# Side-chain swaps in a nanobody against a Bacteroidia HPt domain-containing protein

A tyrosine on one of the target's helices lay against the nanobody's CDR3 loop, beside a hydrophobic patch bordered by charged residues. The target was an HPt domain-containing protein from Bacteroidia. All complexes described here were modelled, and the binding outcomes were predicted from them rather than measured.

Target sequence: MEKENYPLDLGYLDDVAGGDIEFKKELVKIFLQQVPVFIENMKKFQVEKDLENLAKEAHTAKSSVLIFGMEETGANLKKIQLLAEENQTQQIPMLLEKSIRDMEEIILPLQHFMES

Starting nanobody: EVQLVESGGGLVQPGGSLRLSCAASGFSFDDYAMSWVRQAPGKGLEWIGRILPAGITKYNPSLESLVTISRDNSKNTLYLQMNSLRAEDTATYYCARETGPGSGGRAEPEYWGQGTTVTVSS

Residues were numbered sequentially along each chain, not by an antibody scheme. Initially, the binder's Pro101 and Ala107 met that tyrosine, Tyr12, while CDR2 covered target Val16, Phe23 and Leu27, and CDR1 reached target His59 and Lys62. Each mutant was made from and compared with the baseline, the best design up to that point.

## 1. Leucine at position 33

The first mutant carried leucine in place of Ala33, a CDR1 residue that only grazed target Tyr12. The swap was predicted to strengthen binding greatly and entered the baseline. Leu33 rested against target Tyr12 and Val16, and binder Thr99 gained a backbone hydrogen bond to Tyr12. The larger hydrophobic side chain probably filled space that alanine had left empty.

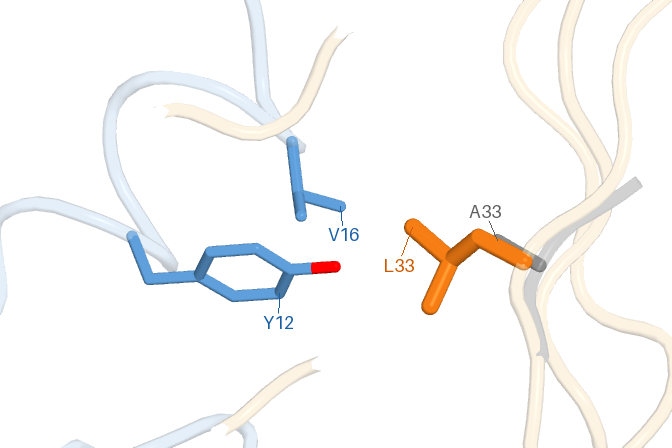
Leucine (orange) in place of Ala33 (gray), with target Tyr12 and Val16 (blue). Dashes in these pictures mark polar contacts in a single prediction; some don't hold up in repeat predictions, and the text doesn't count them.

## 2. Histidine at position 58

Histidine was put in place of Lys58 in CDR2, which had lain against target Phe23 and formed a salt bridge with Asp20. This mutant was predicted to bind better and became the baseline. His58 kept both neighbours, now hydrogen bonding to Asp20, and added target Ala17, while binder Leu52 shifted from target Val16 to Ile67. A compact polar ring seemed to suit this boundary between hydrophobic and acidic surface.

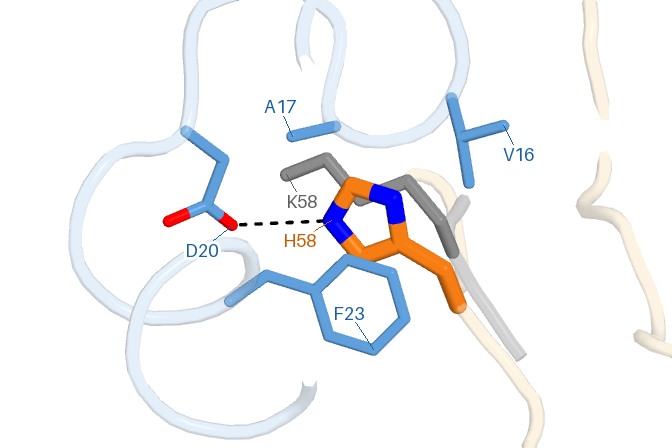
Histidine in place of Lys58, with target Ala17, Asp20 and Phe23.

## 3. Tyrosine at 50 and proline at 102

This mutant had tyrosine in place of Arg50 in CDR2 and proline in place of Gly102 in CDR3. Arginine had contacted target Val16 and hydrogen bonded to its backbone, whereas glycine had only brushed target Glu71. The pair was predicted to destabilize the complex severely. No reliable binding arrangement emerged, so a lost arginine bond could not be distinguished from a constrained loop as the cause.

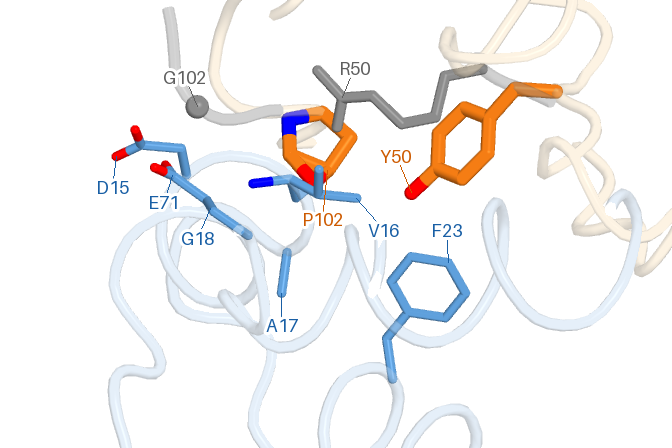
Tyrosine in place of Arg50 and proline in place of Gly102, with target Val16, Phe23 and Glu71.

## 4. Isoleucine at 52 and 57

Isoleucine stood in place of both Leu52 and Thr57 in CDR2. Leucine had pressed against target Leu27 and Ile67, and threonine had scarcely reached Phe23. The swaps were expected to reduce affinity sharply. Ile52 retained only Leu27. Binder Arg50 and Ala107 lost their packing against target Val16, as did His58 against target Asp20, although binder Asp31 and Pro53 gained contacts. Altered side-chain shapes may have unsettled CDR2, but neither swap was tested alone.

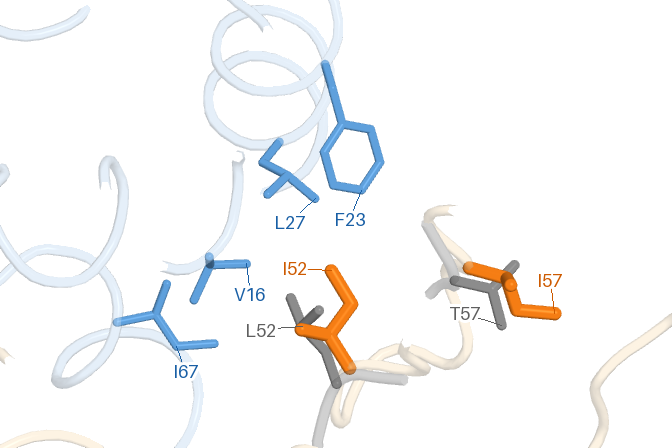
Isoleucine in place of Leu52 and Thr57, with target Val16, Phe23, Leu27 and Ile67.

## 5. Tyrosine at 58 and valine at 106

Tyrosine in place of His58 was combined with valine in place of Arg106 in CDR3. Histidine had engaged target Ala17, Asp20 and Phe23, and arginine had leaned on Asp15. The mutant was predicted to bind far worse. Tyr58 kept the Asp20 hydrogen bond but lost Ala17, and Val106 only skimmed target Tyr12 and Asp15. Either the bulkier ring or the removal of positive charge near Asp15 could have been responsible.

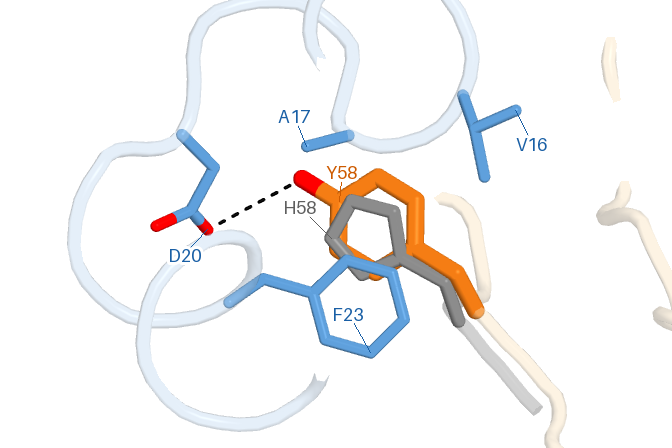
Tyrosine in place of His58, with target Ala17, Asp20 and Phe23.

## 6. Tyrosine at position 101

Tyrosine was introduced in place of Pro101, a CDR3 residue seated against target Tyr12 and Leu66. The swap was predicted to diminish binding. Tyr101 kept those partners, reached target Glu71 and hydrogen bonded to the backbone of Gly69, but binder Leu33 lost its packing against Tyr12. That loss, or the loss of proline's rigidity, may have outweighed the added contacts.

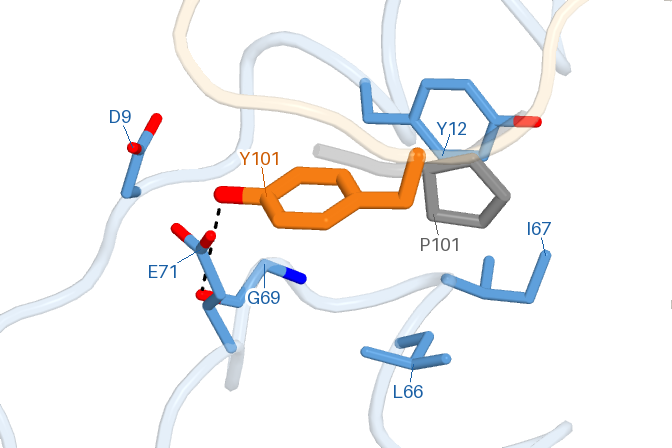
Tyrosine in place of Pro101, with target Tyr12, Leu66, Gly69 and Glu71.

## 7. Isoleucine at 52 and arginine at 99

Isoleucine in place of Leu52 was now paired with arginine in place of Thr99 in CDR3. Leucine had spanned target Leu27 and Ile67, and threonine's backbone had bonded to Tyr12. The combination was predicted to weaken binding greatly. Arg99 preserved the backbone bond, but Ile52 made only faint contact with either partner. Both mutants containing Ile52 thus had poorer packing there, suggesting that leucine's shape mattered, though an arginine effect remained possible.

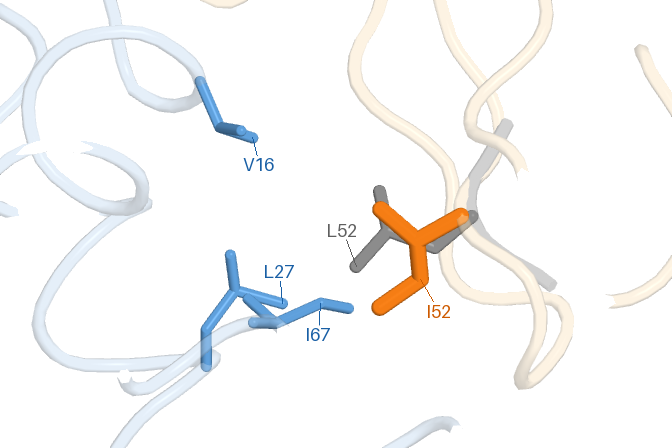
Isoleucine in place of Leu52, with target Val16, Leu27 and Ile67.

## 8. Asparagine at position 58

The sole swap was asparagine in place of His58, the neighbour of target Ala17, Asp20 and Phe23. It was expected to reduce affinity substantially. Asn58 still met Phe23 and hydrogen bonded to the backbone of target Val16, but gave up Ala17 and Asp20. The smaller amide apparently could not span the same surface.

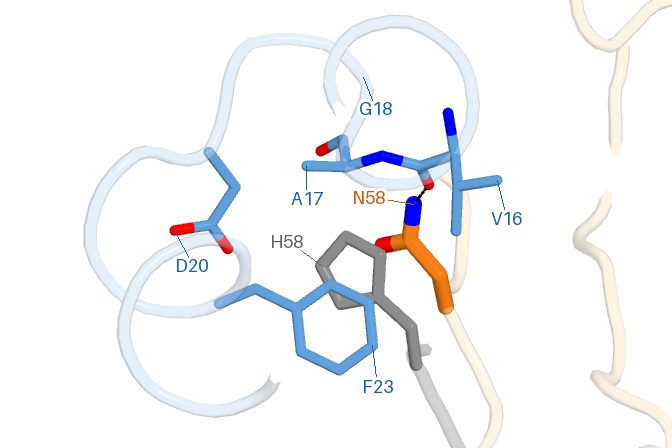
Asparagine in place of His58, with target Val16, Ala17, Asp20 and Phe23.

## 9. Tyrosine at 58 and lysine at 107

This mutant carried tyrosine in place of His58, beside target Asp20 and Phe23, and lysine in place of Ala107 in CDR3. Alanine had nestled among target Tyr12, Asp15 and Val16, its backbone bonded to Asp15. The swaps were predicted to destabilize the complex greatly, and its geometry was left uncertain. Lysine may have crowded a snug site, but Tyr58 could also have contributed.

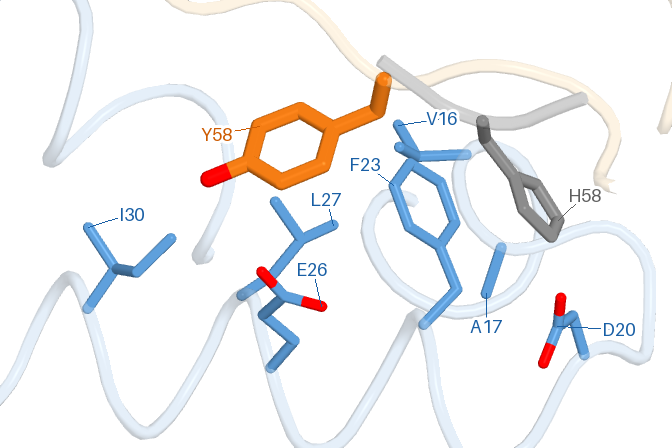
Tyrosine in place of His58, with target Ala17, Asp20, Phe23 and Leu27.

## 10. Asparagine at position 105

Asparagine was tested in place of Gly105, a CDR3 residue in marginal contact with target Tyr12 and Asp15. Binding was predicted to stay about the same, and the baseline was retained. Asn105 remained equally peripheral. Binder Ser103 gained a backbone hydrogen bond to target Glu71 while binder Leu33 lost its packing against Tyr12, changes that may have offset each other.

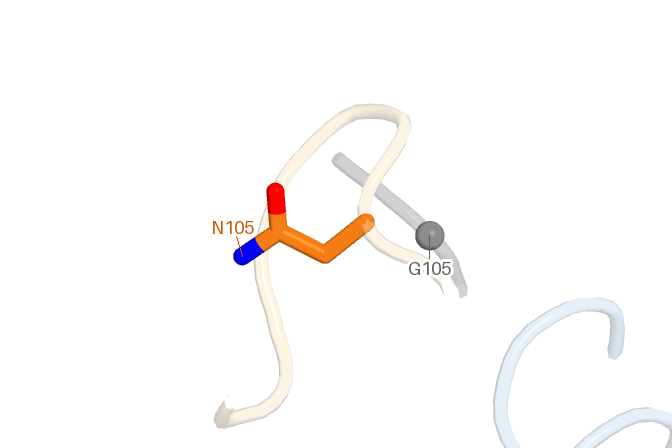
Asparagine in place of Gly105, with no target residue near enough to be drawn.

## 11. Tyrosine at position 31

Tyrosine went in place of Asp31, the CDR1 residue that formed a salt bridge with target Lys62. This mutant was predicted to bind much worse. The nanobody sat differently, with Tyr31 against target Gln33 and Val37 and its backbone bonded to Gln34. The charge pair had probably helped to hold the original orientation.

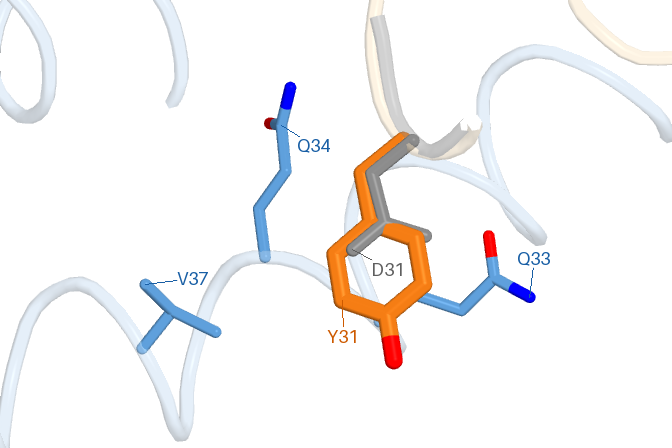
Tyrosine in place of Asp31, with the old binder laid onto the new pose beside target Gln33, Gln34 and Val37.

## 12. Leucine at 54 and proline at 100

Leucine in place of Ala54 in CDR2 was accompanied by proline in place of Gly100 in CDR3. Alanine had made no consistent target contact, and glycine had grazed target Tyr12. Together the swaps were predicted to boost binding, and both joined the baseline. Leu54 reached target Thr60 and Ser63, while Pro100 still only brushed Tyr12. Added packing, a stiffer loop or both could have explained the gain.

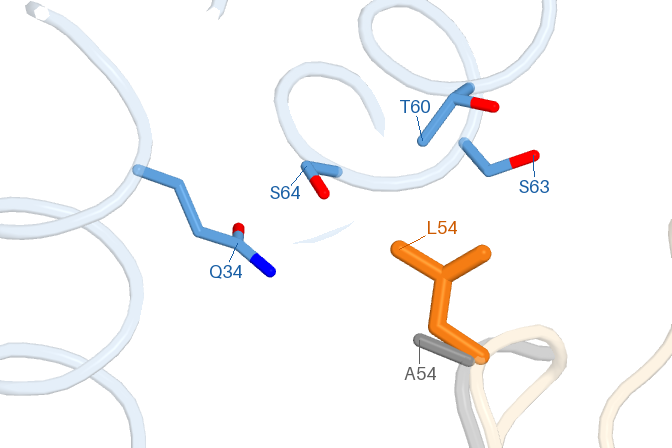
Leucine in place of Ala54, with target Gln34, Thr60, Ser63 and Ser64.

## 13. Lysine at 100 and 102

Lysine was put in place of both Pro100 and Gly102. The former had lightly touched target Tyr12, and the latter Leu66 and Glu71. The pair was predicted to diminish binding severely. Both lysines stayed at the fringe, with no salt bridge to Glu71. The contacts did not explain so large an effect, which may have reflected a change in loop shape.

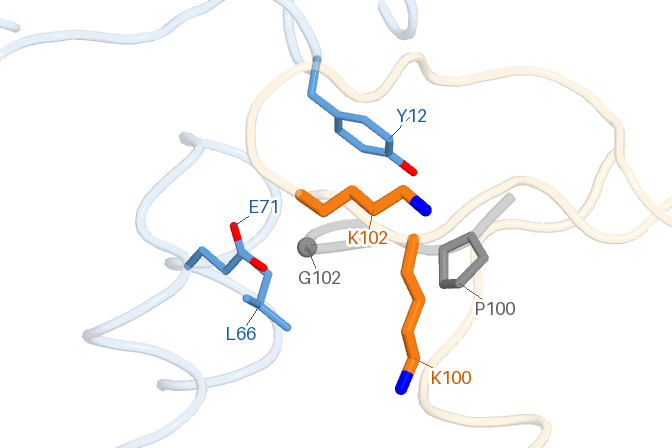
Lysine in place of Pro100 and Gly102, with target Tyr12, Leu66 and Glu71.

## 14. Glutamine at 58 and alanine at 102

This mutant combined glutamine in place of His58 with alanine in place of Gly102. Histidine had bridged target Ala17, Asp20 and Phe23, while glycine had skirted Leu66 and Glu71. The swaps were expected to reduce affinity greatly. The nanobody could not be placed with confidence, leaving no contacts from which to assign a cause.

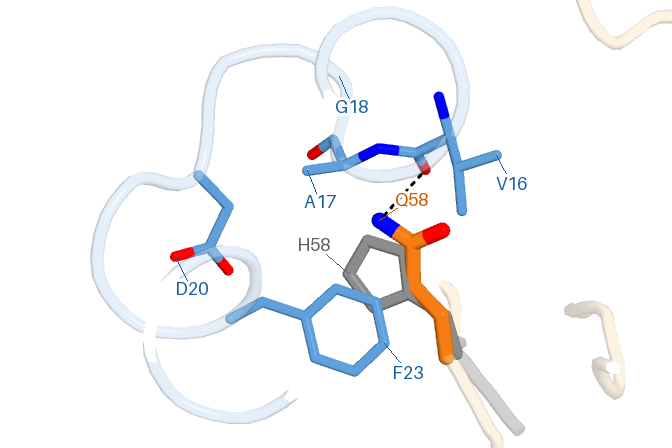
Glutamine in place of His58, with target Ala17, Asp20 and Phe23.

## 15. Arginine at position 52

Arginine was introduced in place of Leu52, which had rested on target Leu27 and Ile67. The swap was predicted to weaken binding drastically, and no dependable model of the complex resulted. A long, charged side chain was probably ill suited to this hydrophobic patch.

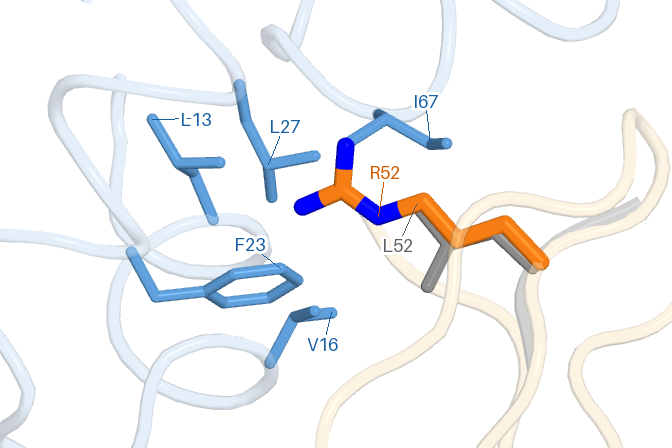
Arginine in place of Leu52, with the mutant laid onto the earlier design's pose beside target Val16, Leu27 and Ile67.

## 16. Asparagine at position 58, revisited

Asparagine in place of His58 recurred, now in the baseline containing Leu54 and Pro100, where histidine still met target Ala17, Asp20 and Phe23. The mutant was again predicted to bind far worse. Asn58 retained only Phe23, supporting the inference that the Ala17 and Asp20 contacts mattered.

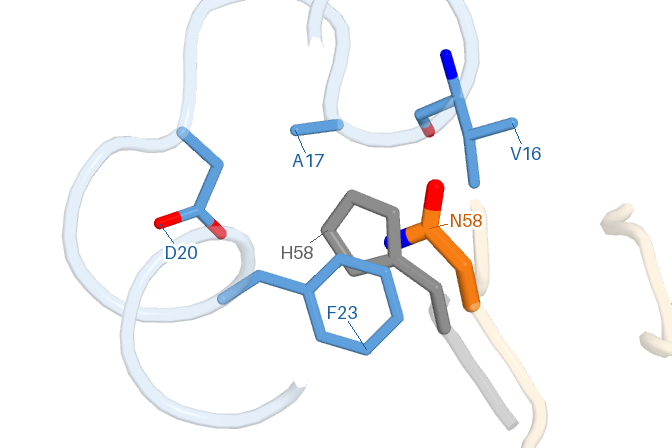
Asparagine in place of His58, with target Val16, Ala17, Asp20 and Phe23.

## 17. Histidine at position 54

Histidine stood in place of Leu54, which had lain across target Thr60 and Ser63. The swap was predicted to destabilize the complex. His54 lost both partners and only grazed target Gln34. Because binder Pro100 was unchanged, this suggested that leucine's packing was useful in itself.

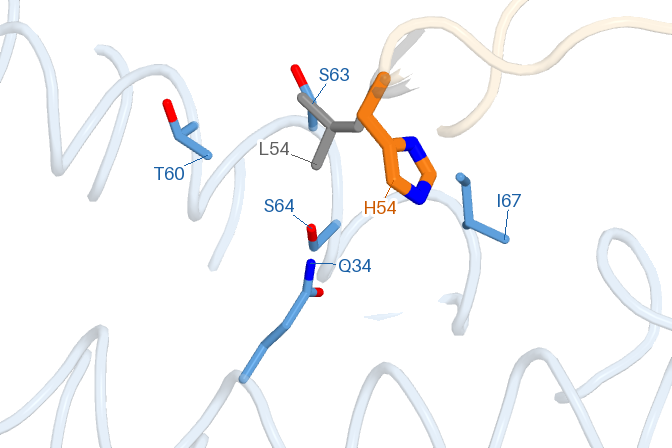
Histidine in place of Leu54, with target Gln34, Thr60 and Ser63.

## 18. Leucine at position 31

Leucine was tested in place of Asp31, the salt-bridge partner of target Lys62. It was predicted to weaken binding greatly. Leu31 settled against target His59, and binder Leu54 lost its contact with target Ser63. As with tyrosine, uncharged bulk seemed unable to replace the charge pair.

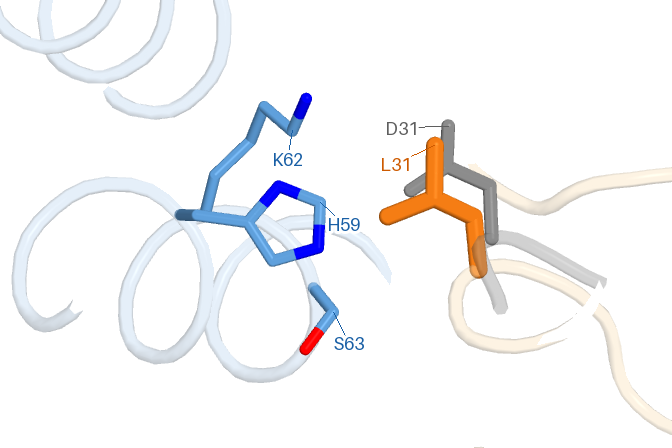
Leucine in place of Asp31, with target His59, Lys62 and Ser63.

## The best design and the target's preferences

Mutant 12 was the best design overall and was predicted to bind far better than the starting nanobody, with a confidently modelled interface. It carried leucine in place of Ala33 and Ala54, histidine in place of Lys58, and proline in place of Gly100.

Final nanobody: EVQLVESGGGLVQPGGSLRLSCAASGFSFDDYLMSWVRQAPGKGLEWIGRILPLGITHYNPSLESLVTISRDNSKNTLYLQMNSLRAEDTATYYCARETPPGSGGRAEPEYWGQGTTVTVSS

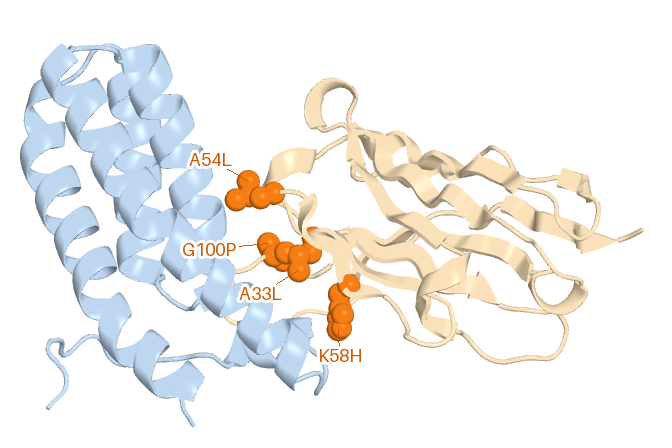
The whole final complex, with the target pale blue, the binder pale orange and side chains that differ from the start as orange spheres.

The predictions favored a hydrophobic centre, with binder Leu33 on target Tyr12 and Val16, Leu52 on target Leu27 and Ile67, and Pro101 on target Tyr12, Leu66 and Ile67. Binder Ile56, which was never varied, covered target Phe23, Leu27 and Ile30. Around this centre they favored an acidic residue at binder position 31 facing target Lys62, leucine at 54 against target Thr60 and Ser63, and histidine at 58 joining target Ala17, Asp20 and Phe23.

Binder Arg50 bonded to the backbone of target Val16, Thr99 bonded through its own backbone to target Tyr12, and Arg106 and Ala107 held target Asp15 by a salt bridge and a backbone bond. These four positions were changed only in pairs, so their individual requirements were less certain.

The predictions argued against removing the charge at binder position 31, introducing one at 52, or using histidine at 54, asparagine at 58 or tyrosine at 101. Paired swaps also cast doubt on isoleucine at 52 and lysines in CDR3. Overall, they favored extending underused alanines into leucines while preserving the packing and polar partners already in place.